The target is a protein-tyrosine-phosphatase from the Parcubacteria group.

Target sequence: MEKKLVLTVCSGNIQRSVIAQLCLSRELVNIGREAEFEVISRGIQGTMGTDDPKFPNLRYYSTEYGHTEPCLREIGIEIPVDQKATVIDEEIVERASLILVMEDDVFHTKKTPKGELMSLVAQFPEHAYKMRLFMELVGKQKDVADCYGKDDADFHRQMVMDINEGARDGIRTMIRWVEELEADKERRFGNG

Starting minibinder sequence: MLSDEEIKKRLRELRFPRQRIQLASRYGKHYGKEFFIKVLELILEVTDSEKVKEAARTILKKLR

Co-folded model of the target and the binder:
């Protein structure tokens, strides 16, 4: 059977969604379920005529990488040297069983410089039913902090530790949500 | 099929604004585009959240 796809999404696909992808993939290996699930990551920056991220990989953001990398080492994660920020599209959204969104702004309110909604629900409204905030994996209604442009080691550390907590403590919830959403596709509506 | 009042009751019971759009999307998946539009219109009636209203209006423009 084909692997079930989980998609992590942040604004740029530089930091938060990449770290979430790596942490969740690590946890799938740790529990022996990596053959059943695949985690990939995407960004909304570059959609609707907006510019791509300045660099495709966190390693080229010297300030952010300098603060983030030590925290990643503590949890056994390394940003791949060939990691490349990749824009979200309808095809990957359709394929995903579950979409984990790193912050509510990306889900609801993110706008282009011209003021147009570019959020996930604005671009992919038919798929909103399978979108969740990442920290909901551990029952928290909070964003994973956006560390772009932040020269603050504690801010980066909190972001990494939140993602690590969400993945470690939430991996079985992620699997349950995927299974529930896939089962819902096959059931008649009415149990809602 | 659920009545408008039953749908509004379910929408009001959801603790978080994003869940209303998630539920509308689920109804649209099972019952089609016209029902998705209906539920989004009901969201506009029951929500005080300007961010949810803006999202719902934007989605309505896209679906029409």
């Amino acid at each position: 059977m084909e692997k079930k796809l989980v998609l992590t999404v942040c604004s740029g696909n530089i930091q938060r969604s990449v770290i979430a992808q790596l942490c969740l993939s690590r946890e799938l290996v740790n529990i022996g379920r990596e053959a059943e699930f695949e985690v990939i990551s995407r960004g909304i920056q570059g959609t609707m005529g907006t510019d791509d991220p300045k660099f495709p990989n966190l390693r080229y953001y010297s300030t952010e990488y300098g603060h983030t990398e030590p925290c990643l080492r503590e949890i056994g994660i390394e940003i791949p040297v060939d990691q490349k920020a990749t824009v979200i599209d309808e095809e990957i959204v359709e394929r995903a069983s579950l979409i984990l969104v790193m912050e509510d702004d990306v889900f609801h309110t993110k706008k282009t410089p011209k003021g147009e909604l570019m959020s996930l629900v604005a671009q992919f409204p038919e798929h909103a039913y399978k979108m969740r905030l990442f920290m909901e994996l551990v029952g928290k209604q909070k964003d994973v902090a956006d560390c772009y442009g932040k020269d603050d080691a504690d801010f980066h550390r909190q972001m990494v530790m939140d993602i690590n907590e969400g993945a470690r403590d939430g991996i079985r919830t992620m699997i349950r949500w995927v299974e529930e959403l896939e089962a819902d596709k096959e059931r008649r509506f009415g149990n809602g | 099929m659920l009545s408008d009042e039953e749908i509004k009751k379910r929408l009001r019971e959801l603790r978080f604004p994003r869940q209303r759009i998630q539920l509308a999307s689920r109804y649209g998946k099972h019952y089609g585009k016209e029902f998705f539009i209906k539920v989004l219109e009901l969201i506009l009636e029951v929500t005080d959240s300007e961010k949810v209203k803006e999202a719902a209006r934007t989605i309505l423009k896209k679906l029409r």

All structures and outcomes described here come from computed predictions of the interface, not from measurements.

The first design introduces Q22R into helix 2 of the starting binder, the initial reference. Gln22 contacts target Phe107 and hydrogen-bonds to the backbone of target Met131. Predicted binding is essentially unchanged, and the reference stands. Arg22 keeps that bond, meets target Tyr129 and Arg132, and forms a salt bridge with target Glu136. The nearby positive Arg132 and the loss of salt bridges from binder Arg18 and Lys51 may offset these gains.

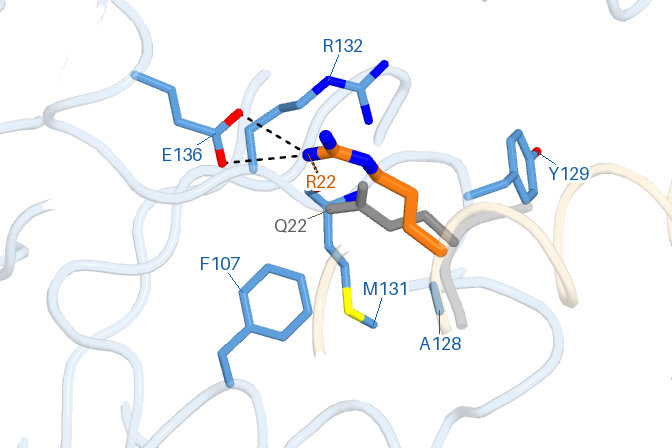
Q22R, with the old side chain in gray, the new in orange, and target residues including Phe107, Met131, Arg132 and Glu136 in blue. Throughout, dashed lines are the polar contacts of just the one model drawn; a bond that most other predictions lack is treated as absent in the text.

The next design combines H30Y in helix 2 with I59V in helix 4. His30 hydrogen-bonds to target Asp184 and touches target Phe189, while Ile59 rests against target Val121 and Pro125. The pair is predicted to be severely damaging. Val59 retains both neighbors, but Tyr30 keeps only Phe189. Losing the Asp184 bond is a plausible cause, although neither substitution is isolated.

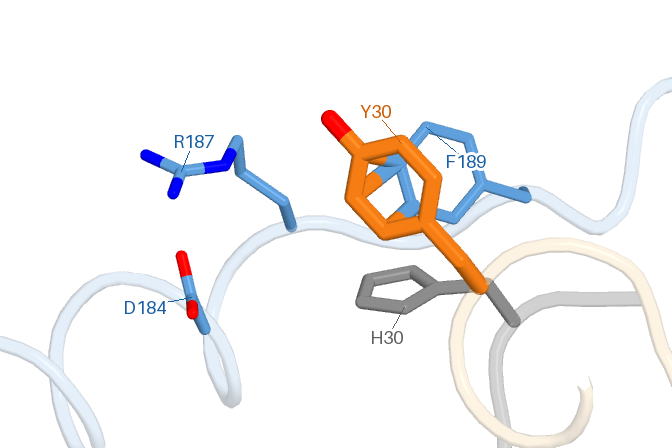
H30Y beside target Asp184, Arg187 and Phe189.

F36Q replaces a helix 3 ring that lies against target Pro125 and Glu126. This design is a poorer predicted binder. Gln36 hydrogen-bonds to the Pro125 backbone, but a flexible polar side chain probably cannot replace the ring's broad nonpolar contact. Binder Lys51 also loses its salt bridge with target Asp104.

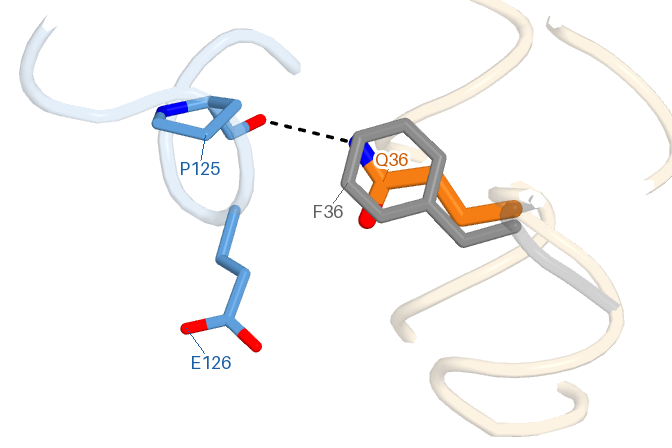
F36Q with target Pro125 and Glu126.

Q22R returns alongside L60I in helix 4. Gln22 engages target Phe107 and Met131, whereas Leu60 has no persistent partner on the target. Predicted binding is improved, and this design becomes the reference. Arg22 interacts as before, but binder Arg18 now keeps its bridge to target Glu136. Binder Pro17 and Ile21 reach target His108, and binder Lys62 reaches target Gln123. Since Q22R alone is neutral, L60I appears to make the difference here, perhaps by adjusting how the helices sit together.

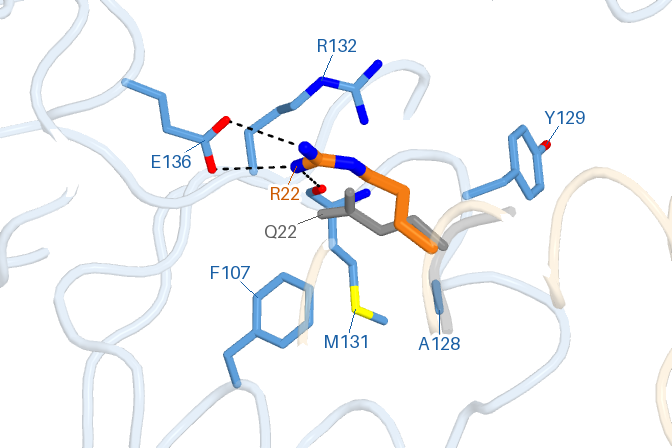
Q22R among target Phe107, Tyr129, Met131, Arg132 and Glu136.

On this background, R18M in helix 2 is paired with I59V. On the target, Arg18 forms salt bridges with Asp104 and Glu136, touches Phe107 and hydrogen-bonds to Gln141; binder Ile59 meets target Val121 and Pro125. Predicted binding is sharply reduced. The binder cannot be placed reliably, so its new contacts are unknown. Removing a positive charge between two acidic residues may contribute.

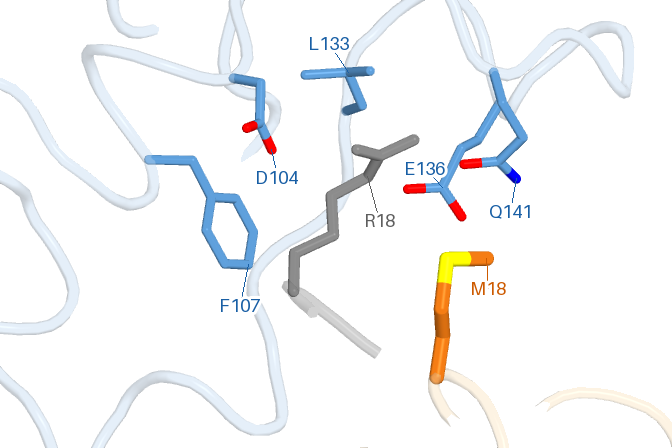
R18M laid onto the earlier design's pose, near target Asp104, Phe107, Glu136 and Gln141.

Another design joins H30Y and F36Q. His30 hydrogen-bonds to target Asp184 and the backbone of target Arg187, and Phe36 covers target Pro125 and Glu126. The combination is predicted to be damaging. Tyr30 leans against target Arg187 and Phe189 without either hydrogen bond, while Gln36 again exchanges ring contact for a bond to the Pro125 backbone. F36Q is already unfavorable alone, leaving the share of H30Y uncertain.

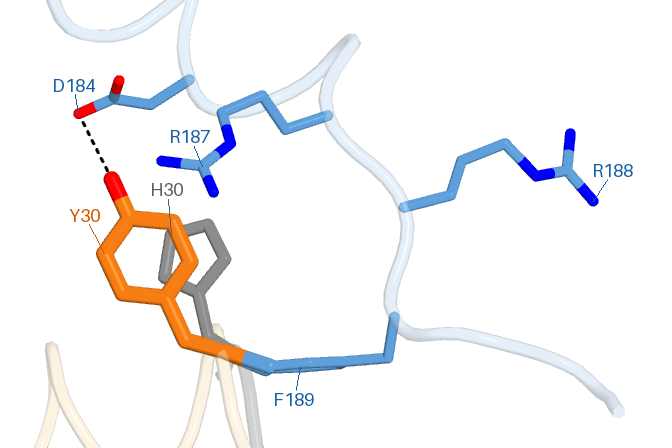
H30Y with target Asp184, Arg187, Arg188 and Phe189.

R18M and I21S alter neighboring turns of helix 2, where Arg18 bridges target Asp104 and Glu136, and Ile21 touches target His108 and Val121. The result is a poorer predicted binder. Met18 lies along target Phe107, Met131, Arg132 and Leu133; Ser21 touches Phe107 and hydrogen-bonds to His108 but leaves Val121. These new interactions apparently fail to repay the lost salt bridges and nonpolar contact.

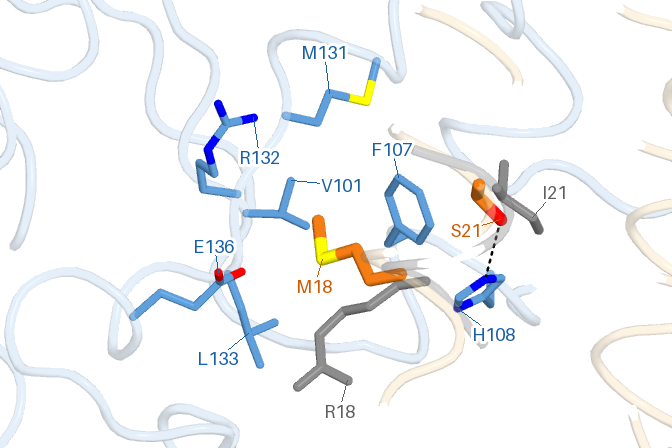
R18M and I21S near target Phe107, His108, Met131, Arg132 and Leu133.

R18D and I21F revisit these positions, replacing the arginine paired with the target's acids and the isoleucine beside target His108 and Val121. Predicted binding is reduced. Asp18 preserves contact with target Phe107 and Gln141 but brings a negative charge near target Asp104 and Glu136, which probably repel it. Phe21 keeps only His108 and may add to the cost.

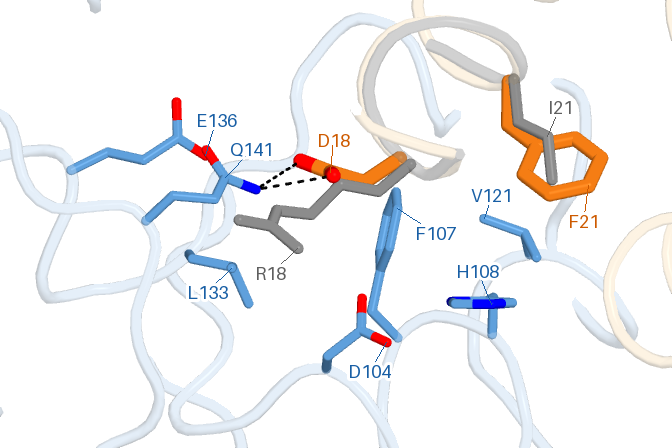
R18D and I21F with target Asp104, His108, Val121 and Glu136.

K29L changes a helix 2 lysine that contacts target Tyr129 and Lys185. The substitution is predicted to be advantageous and is carried into a new reference. Leu29 stays against Tyr129 and leaves Lys185, while binder Arg18 regains target Leu133. Leucine likely suits the aromatic surface while sparing the interface a close approach of two positive charges.

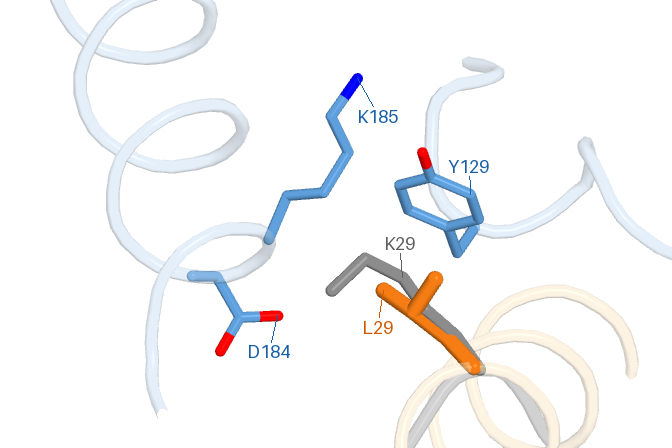
K29L beside target Tyr129, Asp184 and Lys185.

In the loop before helix 2, F16Y adds a hydroxyl to a ring touching target Gln141. It is predicted to be tolerated but is not retained. Tyr16 makes the same contact, suggesting that the hydroxyl adds little, and binder His30 loses contact with target Arg187.

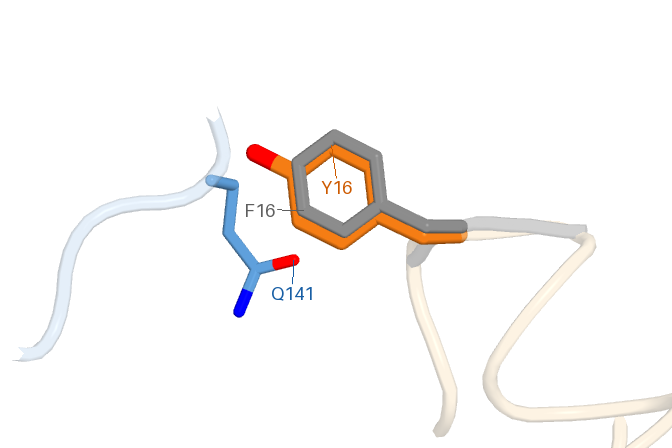
F16Y next to target Gln141.

R22A is then combined with F36Y. Arg22 engages target Tyr129, Met131, Arg132 and Glu136, and Phe36 sits against target Pro125 and Glu126. This design is a much poorer predicted binder. Ala22 only grazes target Ala128 and Tyr129; Tyr36 keeps Pro125 and bonds to its backbone but loses Glu126. Stripping the polar interactions from position 22 is a likely cause, though the tyrosine may also matter.

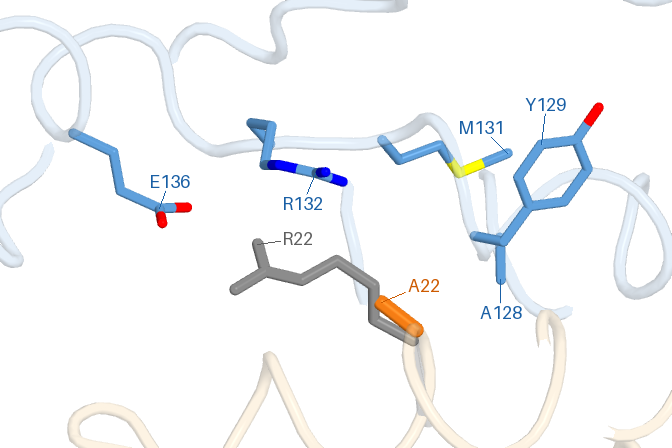
R22A among target Ala128, Tyr129, Met131, Arg132 and Glu136.

R18M and H30Y together replace the binder's partner for target Asp104 and Glu136 and a hydrogen-bond partner for target Asp184. Predicted binding is reduced. Met18 shifts to target His108, whereas Tyr30 this time hydrogen-bonds to target Asp184 and Arg187 and, backbone to backbone, to target Phe189. With the tyrosine so well engaged, the missing salt bridges offer the readier explanation, although the effects cannot be separated.

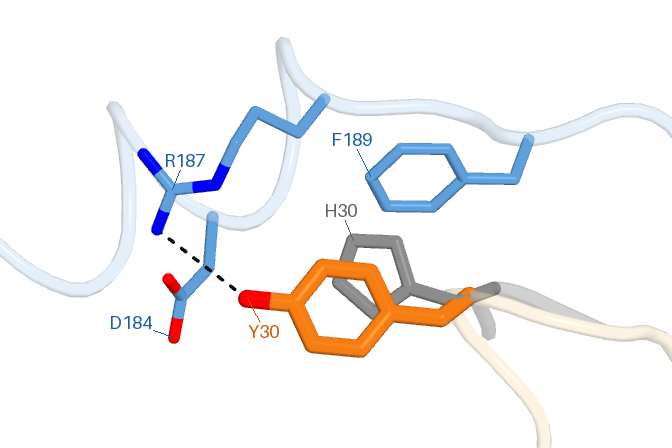
H30Y alongside target Asp184, Arg187 and Phe189.

The following design carries L29R and F36L, where Leu29 touches target Tyr129 and Phe36 spans target Pro125 and Glu126. These substitutions are predicted to be damaging together. Arg29 hydrogen-bonds to Tyr129 but returns a positive charge beside target Lys185, and the smaller Leu36 loses Pro125. Either change could account for the decline.

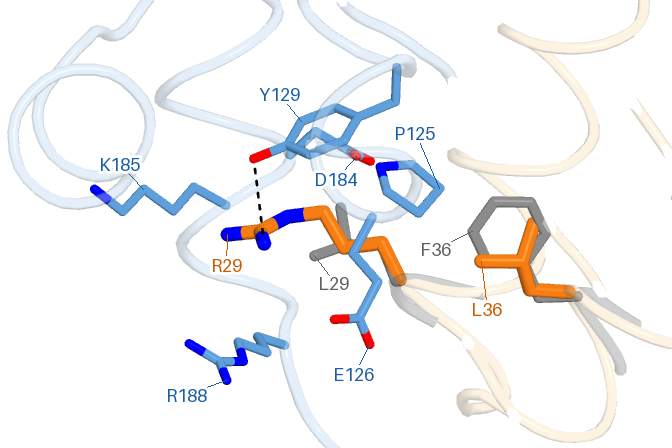
L29R and F36L with target Pro125, Glu126, Tyr129 and Lys185.

I59V alone shortens the helix 4 side chain facing target Val121 and Pro125. Predicted binding is about the same, so the reference keeps Ile59. Val59 reaches both residues, suggesting that the extra methyl group is dispensable here. The earlier large losses involving I59V therefore probably reflect the accompanying substitutions or their combination with it, although the backgrounds differ.

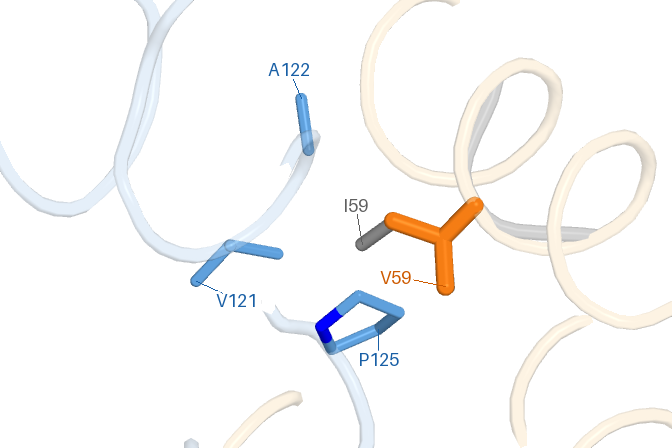
I59V facing target Val121, Ala122 and Pro125.

R18K is paired with A55R in helix 4. Arg18 contacts target Asp104, Phe107, Leu133, Glu136 and Gln141, while Ala55 only brushes target His108 and Leu117. Predicted binding is greatly reduced. Lys18 keeps only Asp104 among the arginine's partners, and both new residues touch His108. Binder Ile21 loses target His108 and Val121, and binder Glu54 loses Leu117. Lysine may be unable to reproduce arginine's branched bonding, and the bulky Arg55 may displace its neighbors.

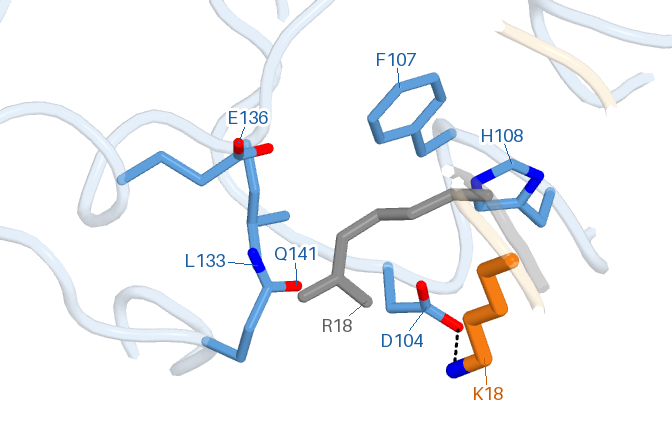
R18K near target Asp104, Phe107, His108, Glu136 and Gln141.

The best design overall carries Q22R, K29L and L60I. It is a better predicted binder than the starting design, and its interface is modelled with confidence.

Final sequence: MLSDEEIKKRLRELRFPRQRIRLASRYGLHYGKEFFIKVLELILEVTDSEKVKEAARTIIKKLR

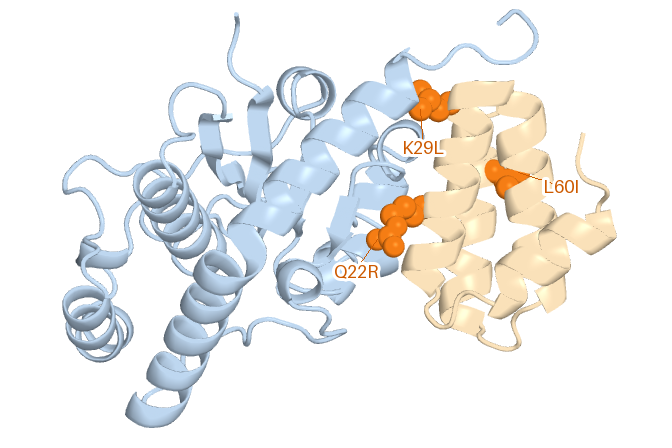
The final complex, with the target in pale blue, the binder in pale orange, and the side chains changed by Q22R, K29L and L60I as orange spheres.

The predictions favor a binder whose helix 2 presents Arg18 to target Asp104 and Glu136, a long polar residue at position 22 to the target Met131 backbone, and His30 to target Asp184. Evidence against the unfavorable replacements at these positions comes only from paired substitutions. Binder Ser25 and Arg26 add backbone hydrogen bonds and a salt bridge, respectively, but remain untested.

Nonpolar side chains are favored elsewhere on the binder: Ile21 against target His108 and Val121, Leu29 against target Tyr129, Phe36 against target Pro125, and isoleucine or valine at position 59. Ile60 appears to help indirectly in the presence of Arg22. The predictions disfavor glutamine at position 36, as well as designs that remove or reverse the charge at 18, truncate 22, place tyrosine at 30, put a positive charge at 29, or combine lysine at 18 with arginine at 55.